Client: My target is an outer membrane protein beta-barrel domain-containing protein from Gammaproteobacteria: MKKLILLALLSASASASANEVDHFYVGGNLLVGHNTELDAGIATIDESNDLGGGVYAGYNFAVHPNVDLGVELEYQHFGEAEFNEDASVKGDAFYINARPKFIDKGNKLYSALILGVGSLKGEANVFGISESESKFSYQAGLEVGYMLDNVDLAIGYRYRSAEFDGVDINIQGVTVGMRYNF

My starting design is a 63-residue minibinder: DELEEEMMEEILELFAETVARFVEFARNPEASDEEIGEEFVALSAEFFRKQDEIEERYRRRRQ

Predicted starting complex, target first:
């Protein structure tokens, strides 16, 4: 990933914000009950993953009353999906995300959307032979949460996709996590 | 892989443009929270369409 492009994204977001509530944040999540789908166009298989998890850090910009925009870097581990005794995949990824957060201060609730891009490293193990490769990946998600002082408690859903040599790898599932806002 | 890196740069520029357009829309003090949310969804849909076109172009260059 080119540092200049990342810098341009952060600069555009920073230039939009002129308010006192901007802040750094860190967070983490567990990815549970999620599936990996391998889609070769004419044939599709899918399987449940082992427990996944991720961490992220970002900066929150108050871009509108009750709407914040987070720009963040995320690392995600997906856990292994075992299709049979002889075939499995596992992976991890890095993303840069845009996360608009829509706040209901009266109820201490928010909803958020996530759009992200990055690189997904996939490792396939077939008949004891293992190969790994990293490819462009995108993600989309949604999240609802409860704001308790400086901590957000959240549940969400995430969809991620990457293409490896004509096979689409799609990973989706529920996230449960928390975020500390500095 | 130089082609993958080149594609990624193009997609990242599109992503940054998408975010910038969202921020510009959100700056409108007369826009409602609902309208801002709908705009993000619309911009995301546009991003996915354009991103898919970029991937297809690079896929053809590999052949």

Where does it sit?

Consultant: Its two helices lie against a largely hydrophobic patch of barrel strands and the target's N-terminal helix. All structures and binding outcomes here are computed rather than measured.

Client: How does E4K compare with the starting design in affinity?

Consultant: It is predicted to fall far short. Binder Glu4 forms a salt bridge with target Lys135 and a hydrogen bond to the target's Phe136 backbone. With lysine, no reliable pose emerges, possibly because attraction becomes repulsion.

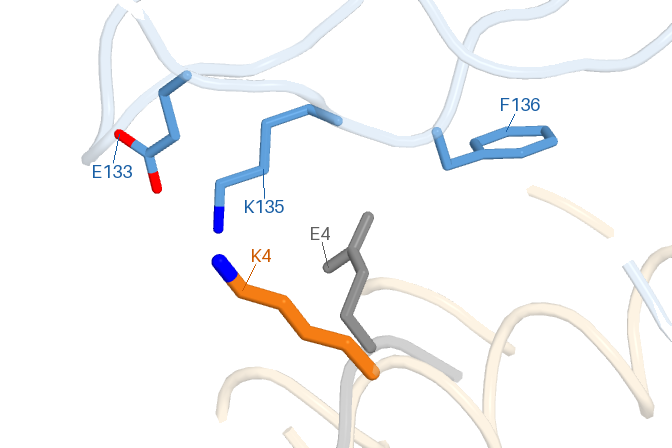
E4K overlaid on the earlier pose near target Lys135 and Phe136, with the old side chain gray, the new orange and target residues blue. Dashes in these pictures mark polar contacts in a single prediction; the description keeps to bonds found in a majority of the models.

Client: Does A26L+F40R enhance binding?

Consultant: No, predicted binding drops sharply. Binder Ala26 touches target Val63, while binder Phe40 covers target Pro100, Leu113 and Leu115. The variant cannot be placed confidently. Burying arginine's charge is a plausible cause, but neither mutation is isolated.

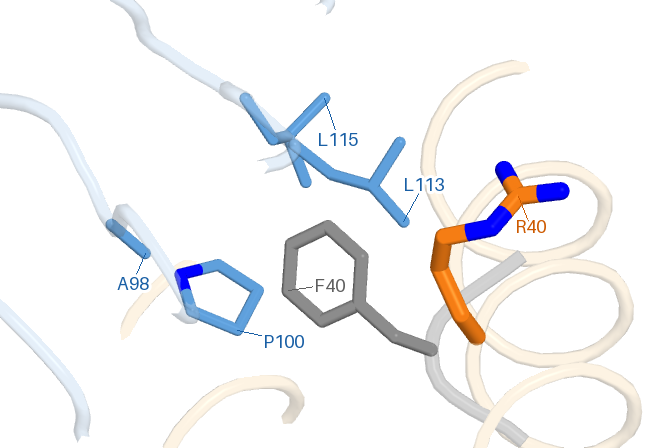
F40R overlaid on the earlier pose near target Pro100, Leu113 and Leu115.

Client: Suppose someone swaps in M8F. Is that an upgrade?

Consultant: Yes, a predicted upgrade, making this the best design so far. Phenylalanine keeps methionine's contacts with target Gly118 and Phe136 and also reaches target Met1. Its broad ring probably fills the space over the glycine better.

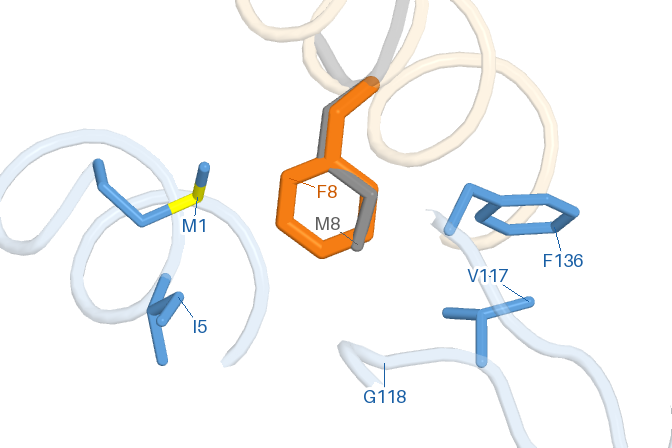
M8F beside target Met1, Gly118 and Phe136.

Client: Does adding A26Y+Q51I gain or lose affinity?

Consultant: It loses much of its predicted affinity. Binder Tyr26 reaches beyond alanine's contacts to target Val67 and Leu69 and adds hydrogen bonds to the target backbone. Binder Ile51 keeps target Phe136 and adds Tyr138. Some packing disappears elsewhere, but the contacts do not readily explain the loss.

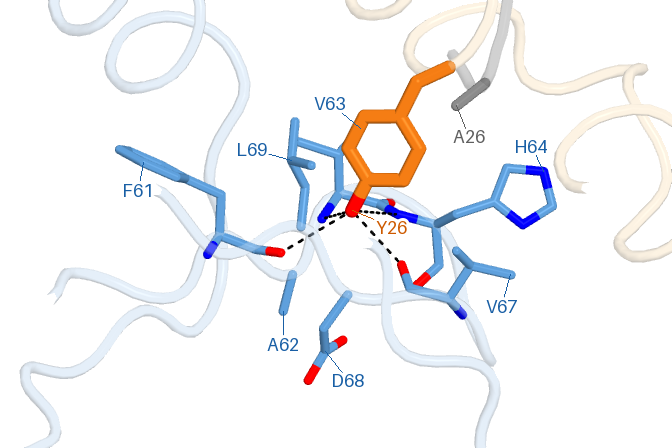
A26Y beside target Val63, His64, Val67 and Leu69.

Client: What is the impact of F8M+I36V on binding strength?

Consultant: Modelled strength decreases greatly. Returning to methionine undoes the earlier gain and releases target Met1, while the shorter valine keeps target His64 and Val67 but loses Phe102. Both may leave the interface less well filled.

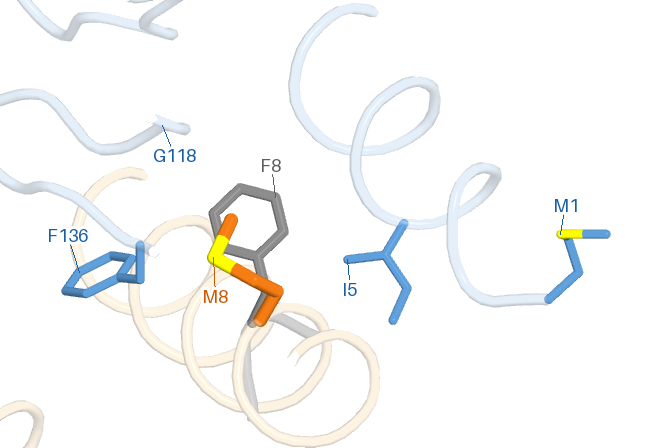
F8M beside target Met1, Gly118 and Phe136.

Client: How does I11Y+A20L compare with the best design so far?

Consultant: It falls far short in the predictions. Binder position 11 touches target Phe136 either way, and position 20 has no consistent contact before or after. The pose shifts, however, and binder Glu4 and Met7 lose their hold on target Phe136. Added bulk at either position could be responsible.

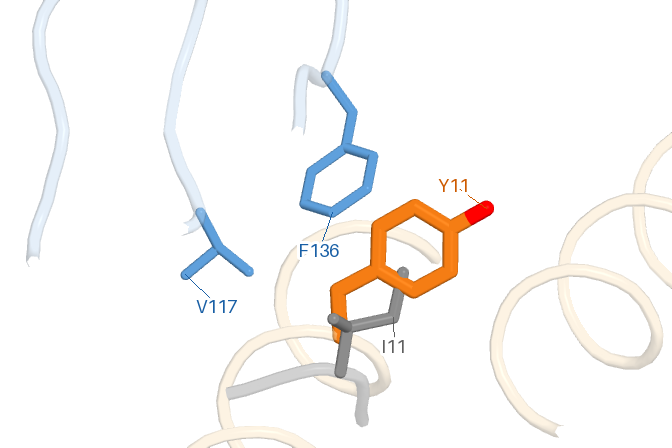
I11Y beside target Val117 and Phe136.

Client: Does S44F enhance binding?

Consultant: No, it greatly reduces computed binding. Serine and phenylalanine both touch target Leu115, but binder Phe47 now loses that leucine, and binder Glu4 loses its salt bridge. The ring may crowd a surface that is already covered.

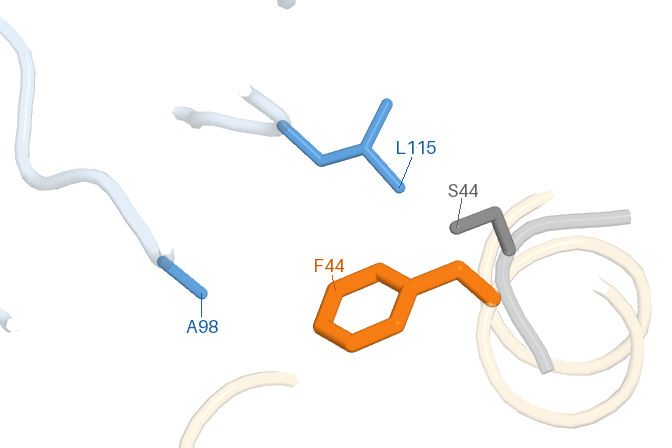
S44F beside target Ala98 and Leu115.

Client: Would F8Q be an upgrade?

Consultant: No, a large predicted downgrade. Binder Phe8 rests against target Met1, Gly118 and Phe136, whereas glutamine yields no dependable pose. A polar amide probably suits this greasy spot poorly.

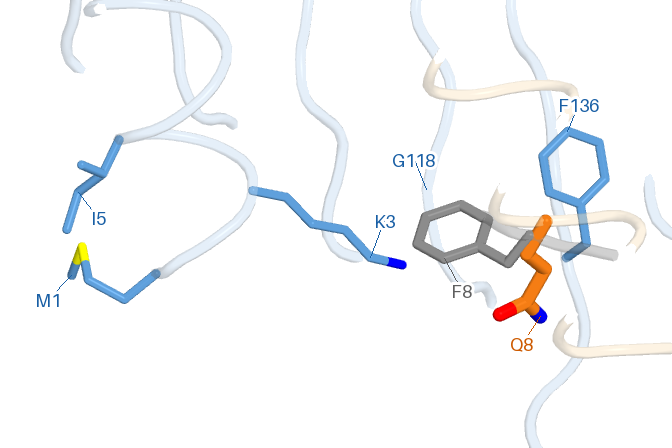
F8Q with target Met1, Gly118 and Phe136.

Client: Does F15I gain or lose affinity?

Consultant: It is expected to lose a great deal. Binder Phe15 spans target Ile96, Asn97, Leu115, Gly116 and Val117; isoleucine retains only Val117. Hydrophobicity alone seems insufficient, since a short, branched side chain cannot lie across neighboring strands as the ring does.

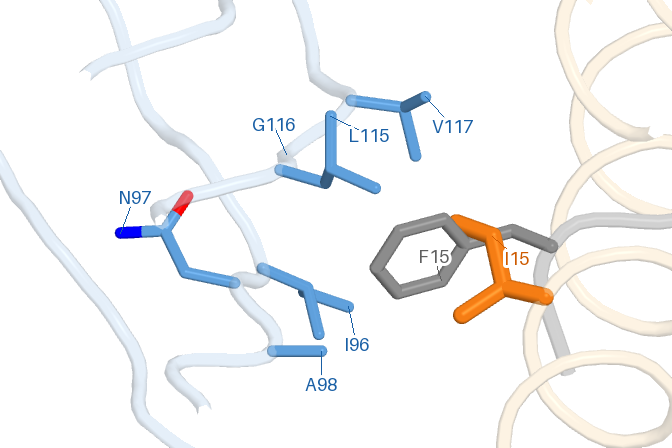
F15I beside target Ile96, Leu115, Gly116 and Val117.

Client: What does F8L+F40I do to binding strength?

Consultant: Predicted strength decreases steeply. Binder Leu8 loses target Gly118. Binder Ile40 keeps target Pro100 and finds Phe102, but gives up Ala98, Leu113 and Leu115. Losing either ring's coverage could matter, and their effects cannot be separated here.

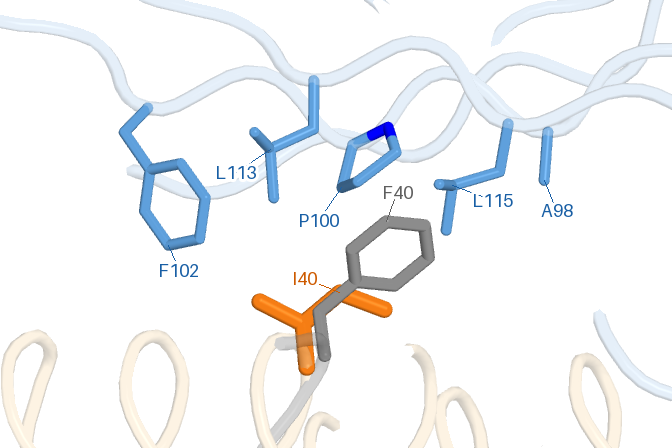
F40I beside target Pro100, Phe102, Leu113 and Leu115.

Client: How does F8M+L12F compare with the best design so far?

Consultant: Its computed affinity is far lower. Binder Met8 keeps only target Phe136, while binder position 12 retains target Ile5 and trades Leu4 for Val117. A new ring nearby apparently does not make up for the one removed.

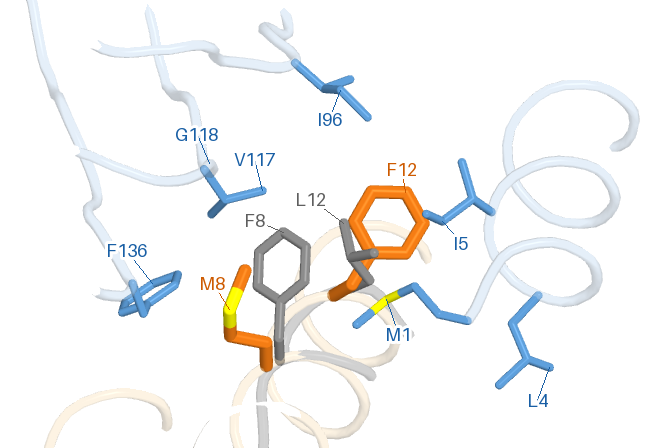
F8M+L12F beside target Ile5, Val117, Gly118 and Phe136.

Client: Does A26N enhance binding?

Consultant: No, predicted binding is much weaker. Binder Ala26 nestles against target Val63, its backbone hydrogen-bonded to target His64. With asparagine, the binder's placement becomes uncertain. The amide may fit this close approach poorly.

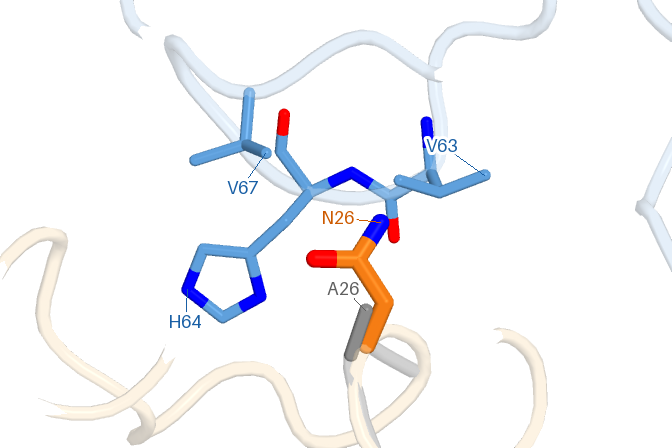
A26N overlaid on the earlier pose near target Val63, His64 and Val67.

Client: Suppose D33T+E39A goes in. Is that an upgrade?

Consultant: Yes, a modelled upgrade, and both mutations join M8F in the best design so far. Binder Asp33 touches target Val67; threonine keeps that and adds target Phe102, although binder Ile36 loses it. Binder position 39 has no consistent contact either way. Trading a charge for a methyl-bearing side chain plausibly suits this hydrophobic edge, but neither mutation can take sole credit.

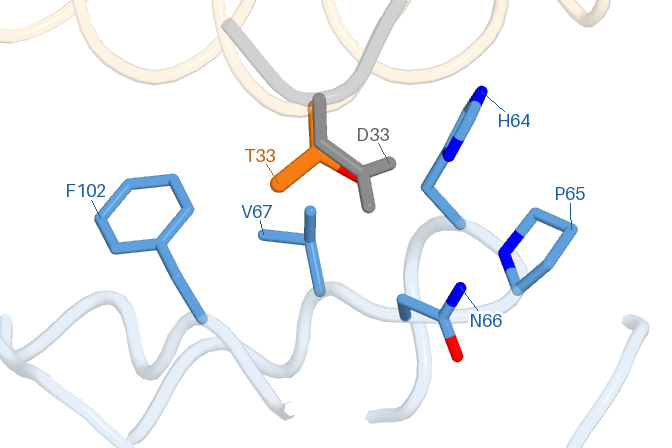
D33T beside target His64, Val67 and Phe102.

Client: Does A26G gain or lose affinity from there?

Consultant: It loses predicted affinity. Alanine sits against target Val63, whereas glycine only grazes target Val63 and His64. Removing the methyl group probably costs packing and may loosen the binder's helix.

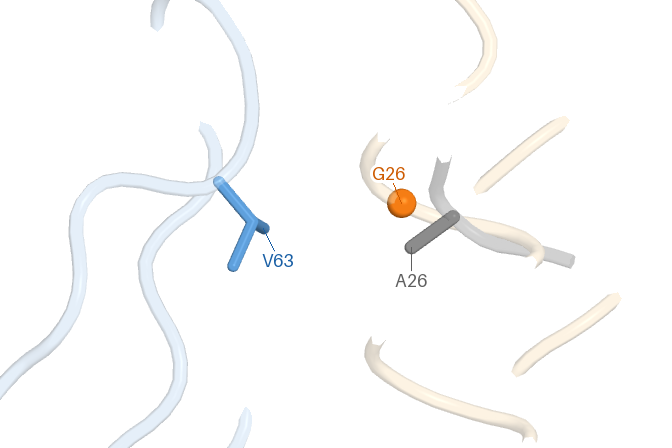
A26G beside target Val63.

Client: What is the impact of F47Y?

Consultant: Expected binding strength is essentially unaffected, so phenylalanine stays. Binder Phe47 lies against target Leu115 and Val117, which tyrosine only brushes. Binder Phe8 gains contact with target Val117, perhaps compensating.

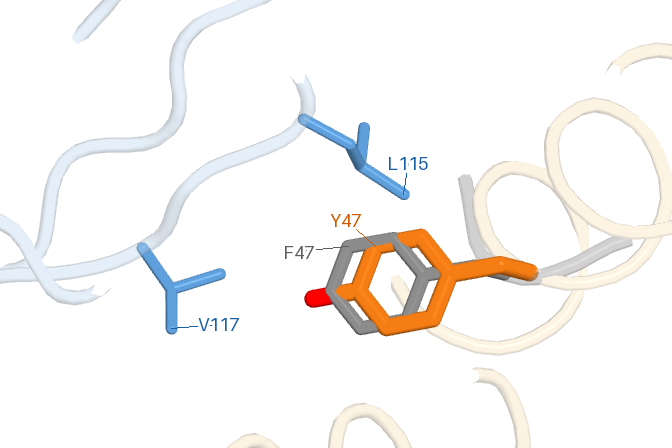
F47Y beside target Leu115 and Val117.

Client: How does F22D+F40I compare with the best design so far?

Consultant: It is predicted to fall far short. Binder Phe22 contacts target Leu69 and Pro100, while aspartate finds no lasting partner. Binder Ile40 again gives up target Ala98, Leu113 and Leu115. Both mutations remove hydrophobic coverage, so either or both may be responsible.

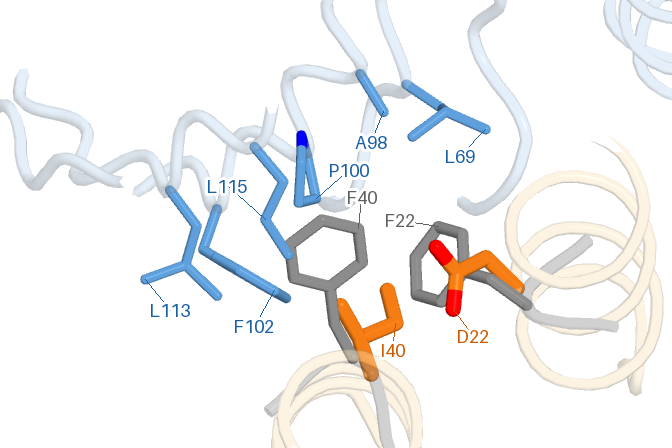
F22D+F40I beside target Leu69, Pro100, Phe102 and Leu115.

Client: Does F8H+A16M enhance binding?

Consultant: No, it reduces modelled binding. Binder His8 keeps target Phe136 but loses Gly118, and binder Met16 loses alanine's faint contact with target Ile5 and Leu9. Binder Glu4 also loses its hydrogen bond. The smaller, more polar ring may fit less well, though its effect is not isolated.

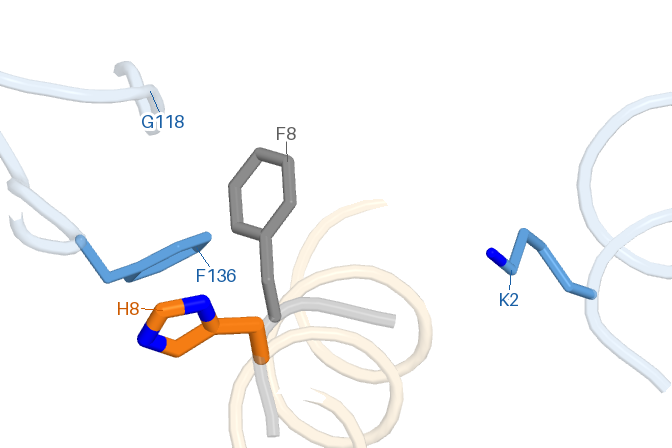
F8H beside target Lys2, Gly118 and Phe136.

Client: Which design is best overall?

Consultant: The one carrying M8F+D33T+E39A, predicted to bind far better than the start, with a confidently modelled interface: DELEEEMFEEILELFAETVARFVEFARNPEASTEEIGEAFVALSAEFFRKQDEIEERYRRRRQ

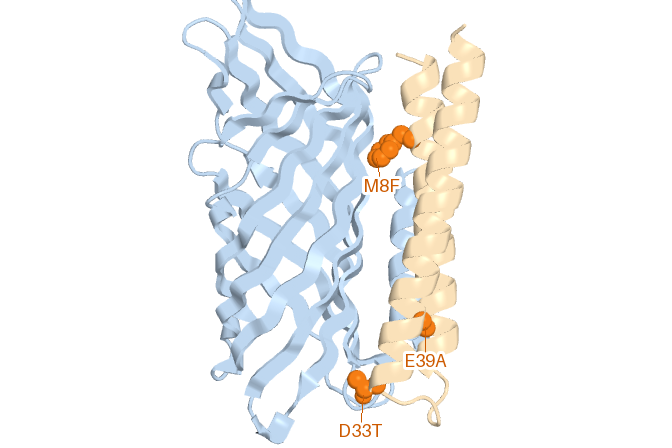
The final complex, with the target pale blue, the binder pale orange and the side chains changed by M8F+D33T+E39A as orange spheres.

Client: What does this target want from a binder?

Consultant: The predictions favor broad, nonpolar rings across the barrel surface: binder Phe8 over target Gly118 and Phe136, and binder Phe15 across target Ile96 and Leu115 to Val117. Binder Phe22 and Phe40, around target Pro100, also appear important, although that evidence comes from paired mutations.

Elsewhere on the binder, they favor acidic Glu4 near target Lys135, small Ala26 against target Val63, and uncharged Thr33 together with Ala39. Position 47 tolerates tyrosine.

They argue against a positive charge at binder position 4, polar or smaller replacements for the central rings, a bulky ring at 44, and either glycine or asparagine at 26. Extra contacts alone do not guarantee better predicted binding, especially when existing packing is lost.